Biochemist: The target is an isochorismatase-like domain-containing protein from Pseudomonadota: MENTSAPGNSDLVLLALHYQNENCHIDGKIKVGIKQDADWRYDTLDTAKRLFSGMRAANVSIVHVRLAVRPDHRDVIPNNFIFRQWIELGAWAEGSWGVEFYEGLQPLEHEYVVTHTRNNAFYNSQLDDIMQLLKPKRLAIAGVSTAYVVECTARHASDVGYNTIVVSDACSTATREMHNNALSAMELIASIKTTDELIAEIQPESPA

The starting binder is an antibody Fv: VH: QVQLQESGPGLVKPSETLSLTCTVSGFSISRKFWHWVRQAPGKGLEWLGVILDKRWRDYNTPFTSRLTISVDTSKNQFSLKLSSVTAADTAVYYCARLSPVDDSHWGQGTLVTVSS VL: EIVLTQSPDFQSVTPKEKVTITCRASQSVLNFLHWYQQKPDQSPKLLIKHASELQSGIPSRFSGSGSGTDFTLTINSLEAEDAATYYCQQLMSDQVTFGQGTKLEIK

A model of the two together, with the target as the first chain:
């Protein structure tokens, strides 16, 4: 019954959402963001690499969430445009190069990996079980795309009681406008921070 | 090259069932959305419905009680049945691949006349 | 259901004139609006996908613009072969809809 409410690095977990070839690599089947502004996507991924490095240096756990569906797409309910598009493209098929993590953003051996099939990382996945093991009070959330898996997951995390941080420069979506609108819509339910701001908060050293 | 070809009777008696088949060549029918569209003489295009494999169908609302779309993957075909037809169902019937990401492909169309 | 309303229904035009056809959606379809040309006794032919992407083999006098709810098909210098009926079509919802069509005739 020990009260551990004092903040520290062990109270923070980073959720790394869909940093995969399918939506991040120029040869992936999901061209959202890349078709509109590939340089922005590449800047986002470079920032995510810095974020991963900073979290690991501070001993912050990273939980990697990957999207993968059956190769025959029979587990994809085509109830909206996005899921119909996945079926048409044959996207996110388990065992494909597309579901593999983007180069430089792979999990380390000890880091958790969660697989899910929709836009909310908590929905019908093992993520809640992993949160029971790690027991964070704060969740930092980063990934692709800002307006979908990031927003859906951040809204869920906040609603169930986590102090939620969205790492804005490690996220991207189709356009800057869509990205900014999603972040603005979340300002009352999550803290919006850059990668450098988050890293500065968790660094244990402040030399005098 | 993706090719679609409609086949079936060109004349159907009122109150009977209109039945058409679309044969797809050059492309697998599986895991893709396939559509039926019709056009009455001198009128515009009217979407009838869509099928994805055997697991998902959606029909234009006025046709939900009369329309069945089915698929036969072994023959690379999909089919239309429209029951209780009237003269208002006289039209050119098209099978089509309508995709939000790929190009569209249309059959040549087949005129079905509903007449005694 | 997303209703697509075209304007005009009919237009008689002189060769080499600029022609503009509009399509208004009852709710946003983002840029997932397509334009088709249909000549008598032929299947519809895709001209423009995603509001503005000209299909291969379609003459450059055709162009499309718009997003959200308001879309335009433009023929910059009409040729006699462009006499046809033009349809807009959305595929964003699971209920596909077409505009009612715009018939162009040559004077």
């Amino acid at each position: 019954m020990e009260n551990t409410s004092a903040p520290g690095n062990s109270d923070l977990v980073l959720l790394a959402l869909h940093y995969q070839n399918e939506n991040c690599h120029i040869d992936g089947k999901i061209k959202v963001g890349i078709k509109q502004d590939a340089d922005w996507r590449y800047d986002t991924l470079d920032t995510a690499k810095r974020l991963f490095s900073g979290m690991r240096a501070a001993n912050v756990s990273i939980v990697h969430v990957r999207l993968a569906v059956r190769p025959d797409h029979r587990d994809v309910i085509p109830n909206n445009f996005i899921f119909r598009q996945w079926i048409e493209l044959g996207a996110w098929a388990e065992g494909s190069w597309g579901v593999e993590f983007y180069e430089g953003l792979q999990p380390l051996e000890h880091e958790y990996v969660v697989t899910h099939t929709r836009n909310n990382a908590f929905y019908n996945s093992q993520l809640d079980d992993i949160m029971q093991l790690l027991k964070p009070k704060r969740l930092a959330i980063a990934g692709v795309s800002t307006a979908y898996v990031v927003e859906c997951t951040a809204r869920h995390a906040s609603d169930v009681g986590y102090n939620t941080i969205v790492v804005s420069d490690a996220c991207s979506t189709a356009t800057r406008e869509m990205h900014n609108n999603a972040l603005s819509a979340m300002e009352l339910i999550a803290s919006i921070k850059t990668t450098d701001e988050l890293i500065a908060e968790i660094q244990p050293e402040s030399p005098a | 090259q993706v090719q679609l070809q409609e086949s079936g009777p060109g004349l159907v008696k009122p109150s009977e069932t209109l039945s058409l088949t679309c044969t797809v060549s050059g492309f697998s029918i599986s895991r893709k959305f396939w559509h039926w569209v019709r056009q009455a003489p001198g009128k515009g295009l009217e979407w009838l419905g869509v099928i994805l494999d055997k697991r998902w169908r959606d029909y234009n609302t006025p046709f939900t009680s009369r329309l069945t779309i089915s698929v036969d993957t072994s023959k690379n075909q999909f089919s239309l049945k429209l029951s209780s037809v009237t003269a208002a169902d006289t039209a050119v019937y098209y099978c089509a691949r309508l995709s939000p990401v790929d190009d569209s492909h249309w059959g040549q169309g087949t005129l079905v006349t509903v007449s005694s | 259901e997303i209703v697509l309303t075209q304007s005009p229904d009919f237009q008689s035009v002189t060769p080499k004139e600029k022609v503009t056809i509009t399509c208004r959606a009852s709710q946003s379809v983002l840029n997932f609006l397509h334009w088709y040309q249909q000549k008598p006794d032929q299947s519809p032919k895709l001209l423009i996908k995603h509001a503005s992407e000209l299909q291969s083999g379609i003459p450059s006098r055709f162009s499309g613009s718009g997003s959200g709810t308001d879309f335009t098909l433009t023929i910059n210098s009409l040729e006699a072969e462009d006499a046809a009926t033009y349809y807009c079509q959305q595929l964003m919802s699971d209920q596909v809809t077409f505009g009612q069509g715009t018939k162009l005739e040559i004077k």

Where do they meet?

Structural biologist: Every structure and binding effect here is predicted, and none is measured. Numbering runs sequentially along each chain, without an antibody scheme.

The antibody sits against a helical stretch of the target bearing F81, R84, I87, E88 and L89, and the preceding loop with H73, R74 and P78. The heavy-chain CDRs, its binding loops, cover both. The light chain reaches target F81, R84 and K35.

Biochemist: How would you describe the impact of heavy-chain R97K on binding?

Structural biologist: Negative, by the prediction. In CDR-H3, R97 forms a salt bridge with target E88. Lysine keeps the charge, with less reach and fewer hydrogen-bond donors, but the variant cannot be placed reliably on the target, so the cause is unclear. The starting design remains the parent, the best so far, on which edits are made.

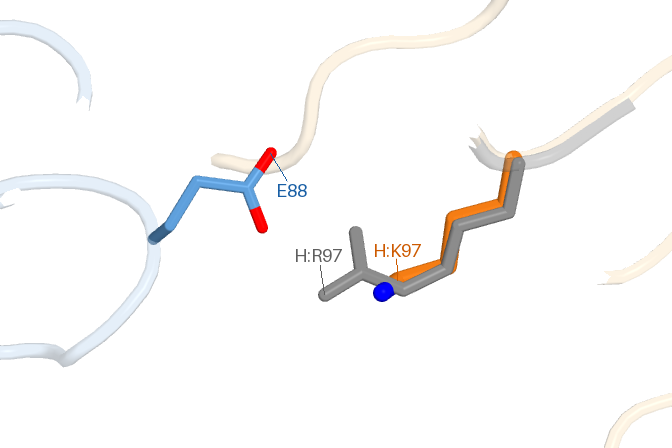
Heavy-chain R97K near target E88, with the old side chain gray, the new one orange and the target blue. Dashes in these pictures mark polar contacts in a single prediction; a bond that most other predictions lack is treated as absent in the text.

Biochemist: What's the binding outcome of heavy-chain R97Y/P100T?

Structural biologist: A predicted improvement. Y97 gives up the salt bridge and has no consistent target contact. Further along CDR-H3, P100 rests against target F81 and E88; threonine keeps the F81 contact and hydrogen-bonds to E88 through both backbone and side chain. Its backbone NH and hydroxyl, which proline lacks, plausibly suit that carboxylate, though neither edit can be credited alone. Both enter the parent.

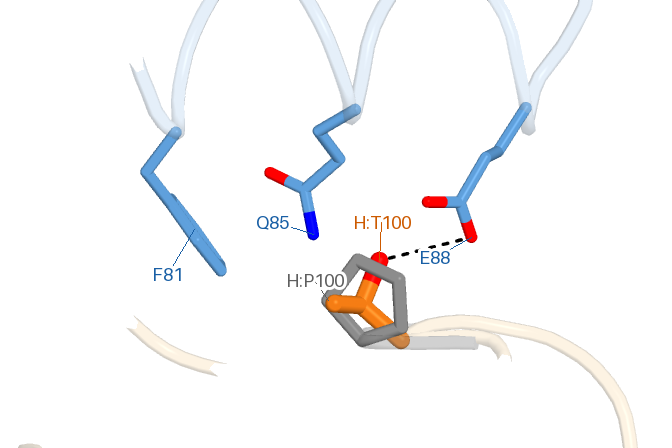
Heavy-chain P100T with target F81, Q85 and E88.

Biochemist: Pick the word for the heavy-chain R55Q variant's binding: stronger or weaker?

Structural biologist: Neither; it is modelled as about equal. R55, in CDR-H2, hydrogen-bonds to the backbone of target H73 and lies against target R74, bringing two positive charges close. Glutamine only grazes R74. Lost contact and relieved repulsion may cancel. The parent keeps R55.

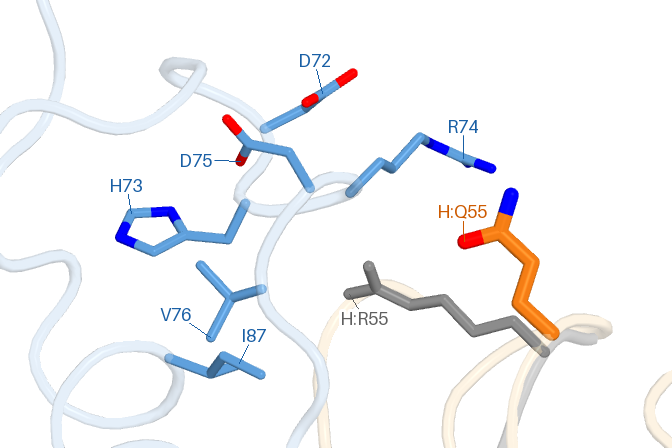
Heavy-chain R55Q with target D72 through V76 and I87.

Biochemist: What impact does heavy-chain R31L/light-chain F32M have?

Structural biologist: A negligible one is expected. In CDR-H1, leucine still touches target D72 but loses arginine's contact with H73 and its hydrogen bond to the P71 backbone. In CDR-L1, methionine replaces phenylalanine as a hydrophobic partner for target F81. The backbone of light-chain L91 also gains a hydrogen bond to target R84. The effects could be small or offsetting, and neither edit is kept.

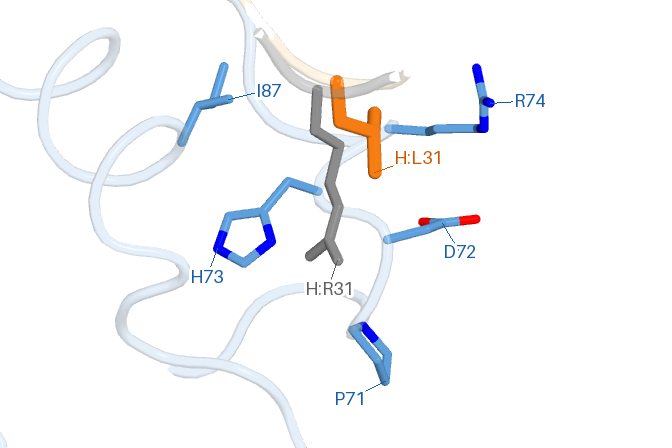
Heavy-chain R31L with target P71 through R74 and I87.

Biochemist: What's the outcome of light-chain M92W?

Structural biologist: A large reduction in predicted binding. Both residues, at this CDR-L3 position, lean on target F81 and hydrogen-bond through their backbone to target R84, so the contacts don't explain it. A bulky, rigid indole may fit less comfortably than flexible methionine. M92 stays.

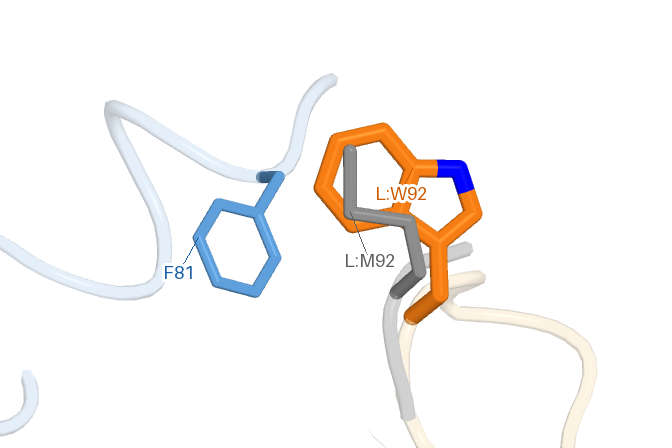
Light-chain M92W beside target F81.

Biochemist: Is binding stronger or weaker with heavy-chain K54N?

Structural biologist: Stronger, as computed. Neither lysine nor asparagine at this CDR-H2 position holds a lasting contact with the target, so no direct interaction accounts for the gain. Removing a positive charge or altering the loop's preferred shape might help indirectly. N54 joins the parent.

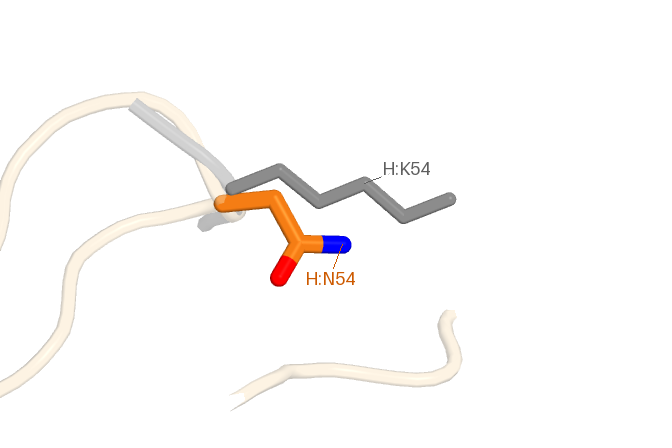
Heavy-chain K54N, with no target residue near enough to draw.

Biochemist: How would you describe the impact of heavy-chain W56L/V101Y?

Structural biologist: Strongly negative in the prediction. In the parent, W56 of CDR-H2 lies against target P78, and V101 of CDR-H3 against target E88 and L89. The variant has no dependable modelled position. Losing an aromatic face against proline could hurt, as could crowding the helix with tyrosine, but the two cannot be separated. Both edits are dropped.

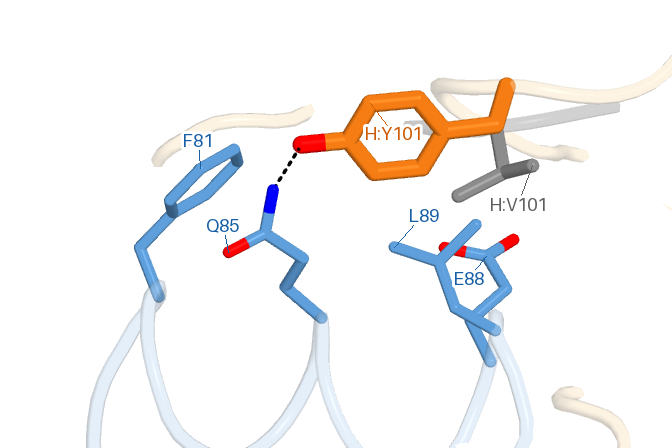
Heavy-chain V101Y with target F81, Q85, E88 and L89.

Biochemist: What's the binding outcome of heavy-chain S99N?

Structural biologist: A large predicted reduction. The hydroxyl of S99, in CDR-H3, hydrogen-bonds to target E88, while asparagine hardly makes contact. Its amide can donate hydrogen bonds, but apparently isn't positioned to do so here. Heavy-chain T100 gains packing against E88, and the light-chain S93 backbone bonds to target R84, without making up the difference. The parent retains serine.

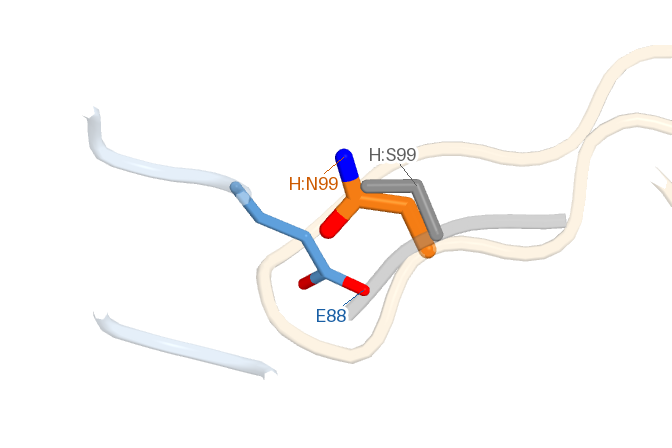
Heavy-chain S99N near target E88.

Biochemist: Stronger or weaker for heavy-chain F33Y?

Structural biologist: Weaker, as modelled. F33 of CDR-H1 nestles among target P78, R84, I87 and E88. Tyrosine keeps R84 and E88 but loses the nonpolar pair, P78 and I87. The added hydroxyl is probably awkward to bury there and shifts the ring. The parent is unchanged.

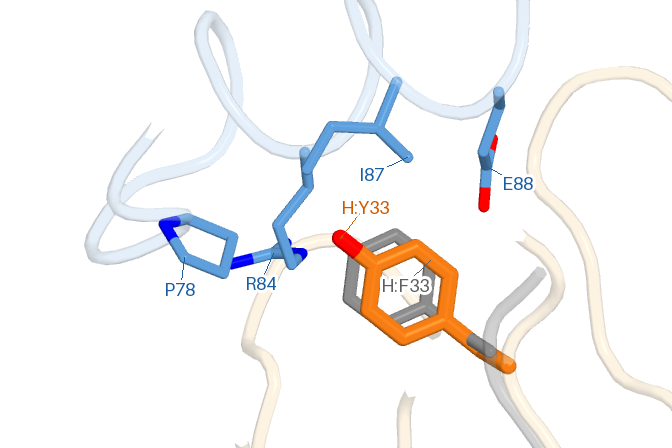
Heavy-chain F33Y with target P78, R84, I87 and E88.

Biochemist: And the impact of heavy-chain S99L?

Structural biologist: It is expected to be negative. Leucine's side chain cannot make serine's hydrogen bond to target E88, and it finds no stable contact. Heavy-chain T100 loses its backbone bond to E88, and both it and light-chain M92 come away from target F81. Heavy-chain Y97 now touches and hydrogen-bonds to E88, and heavy-chain R31 bonds to target H73, but these gains seem insufficient. S99 stays.

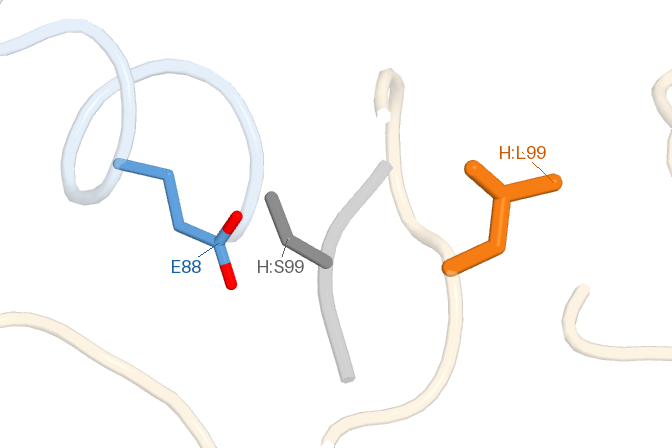
Heavy-chain S99L near target E88.

Biochemist: What outcome does light-chain D94S give?

Structural biologist: An improvement in computed binding. Aspartate at this CDR-L3 position only brushes target R84, forming no salt bridge despite their opposite charges. Serine settles against R84. A small neutral residue may approach more easily because it costs less to strip of water. S94 is carried into the parent.

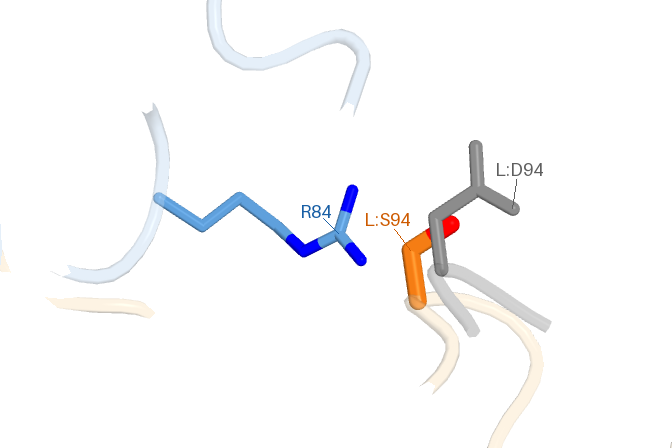
Light-chain D94S beside target R84.

Biochemist: Which word fits light-chain S94K: stronger or weaker?

Structural biologist: Weaker, by the prediction. Serine's close contact with target R84 gives way to glancing contacts with target N79 and R84. Lysine's length and positive charge are both plausible drawbacks beside an arginine. The parent keeps S94.

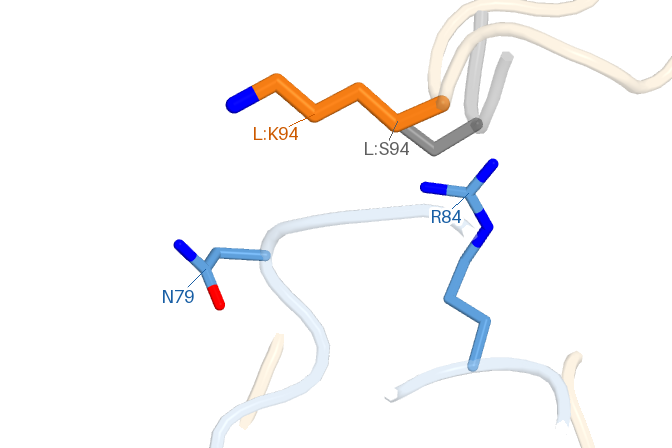
Light-chain S94K with target N79 and R84.

Biochemist: How would you describe the impact of heavy-chain S99H?

Structural biologist: Negligible, as computed. In place of serine's bond, histidine hydrogen-bonds to the backbone of target E88 and packs against that residue. Elsewhere, heavy-chain R31, W56 and T100 gain packing with target D72, R84 and E88 respectively, while heavy-chain F33 loses target P78 and heavy-chain V101 loses target E88 and L89. Set beside asparagine and leucine, this suggests that hydrogen bonding to E88 matters more at position 99 than small size. The parent stays as it is.

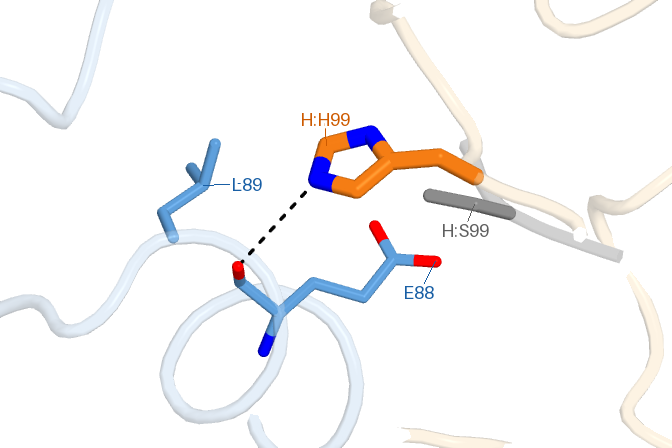
Heavy-chain S99H with target E88 and L89.

Biochemist: What's the binding outcome of heavy-chain R55G?

Structural biologist: No meaningful shift is predicted. Glycine loses arginine's hydrogen bonds to the target backbone at H73 and V76, along with both the packing and the charge conflict at R74. Its neighbours appear to compensate: heavy-chain D53 gains a salt bridge and a backbone hydrogen bond with target R74, and heavy-chain N54 bonds to that residue's backbone. R55 is retained.

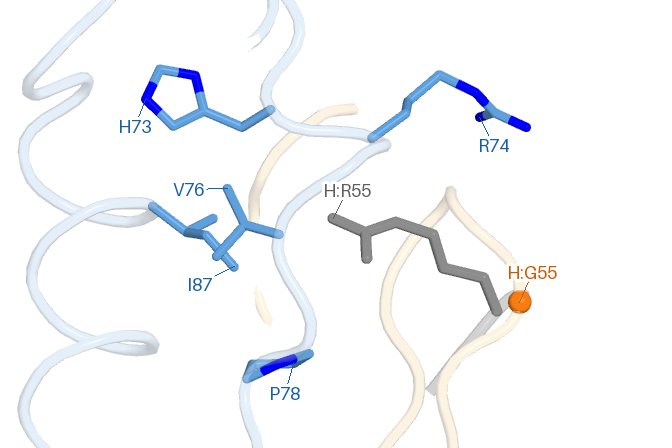
Heavy-chain R55G with target H73, R74, V76, P78 and I87.

Biochemist: Which design ranks best overall?

Structural biologist: The one carrying heavy-chain K54N/R97Y/P100T and light-chain D94S. It is predicted to bind far better than the start, and its interface is modelled with confidence. Its sequence is: VH: QVQLQESGPGLVKPSETLSLTCTVSGFSISRKFWHWVRQAPGKGLEWLGVILDNRWRDYNTPFTSRLTISVDTSKNQFSLKLSSVTAADTAVYYCAYLSTVDDSHWGQGTLVTVSS VL: EIVLTQSPDFQSVTPKEKVTITCRASQSVLNFLHWYQQKPDQSPKLLIKHASELQSGIPSRFSGSGSGTDFTLTINSLEAEDAATYYCQQLMSSQVTFGQGTKLEIK

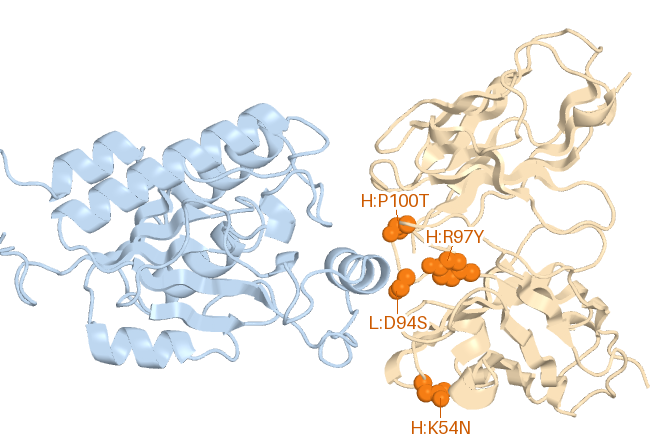
The whole final complex, with the target pale blue, the binder pale orange and the side chains that differ from the start as orange spheres.

Biochemist: So what does this target want from a binder?

Structural biologist: The predictions favor hydrogen-bond donors around target E88, with hydrophobic packing alongside. Heavy-chain S99 and T100 supply the donors, and the best design has no salt bridge to E88. Histidine is tolerated at position 99, where it also forms a hydrogen bond.

For packing, they favor phenylalanine at heavy-chain 33 against target P78 and I87, methionine at light-chain 92 against target F81, and small, neutral serine at light-chain 94 beside target R84. Heavy-chain W56 and V101 look worth keeping, though they are only changed together. Heavy-chain 55 is permissive, and asparagine is preferred over lysine at 54 despite having no consistent contact.

They disfavor asparagine or leucine at heavy-chain 99, tyrosine at heavy-chain 33, tryptophan at light-chain 92, aspartate or lysine at light-chain 94 and, in the starting design, lysine at heavy-chain 97.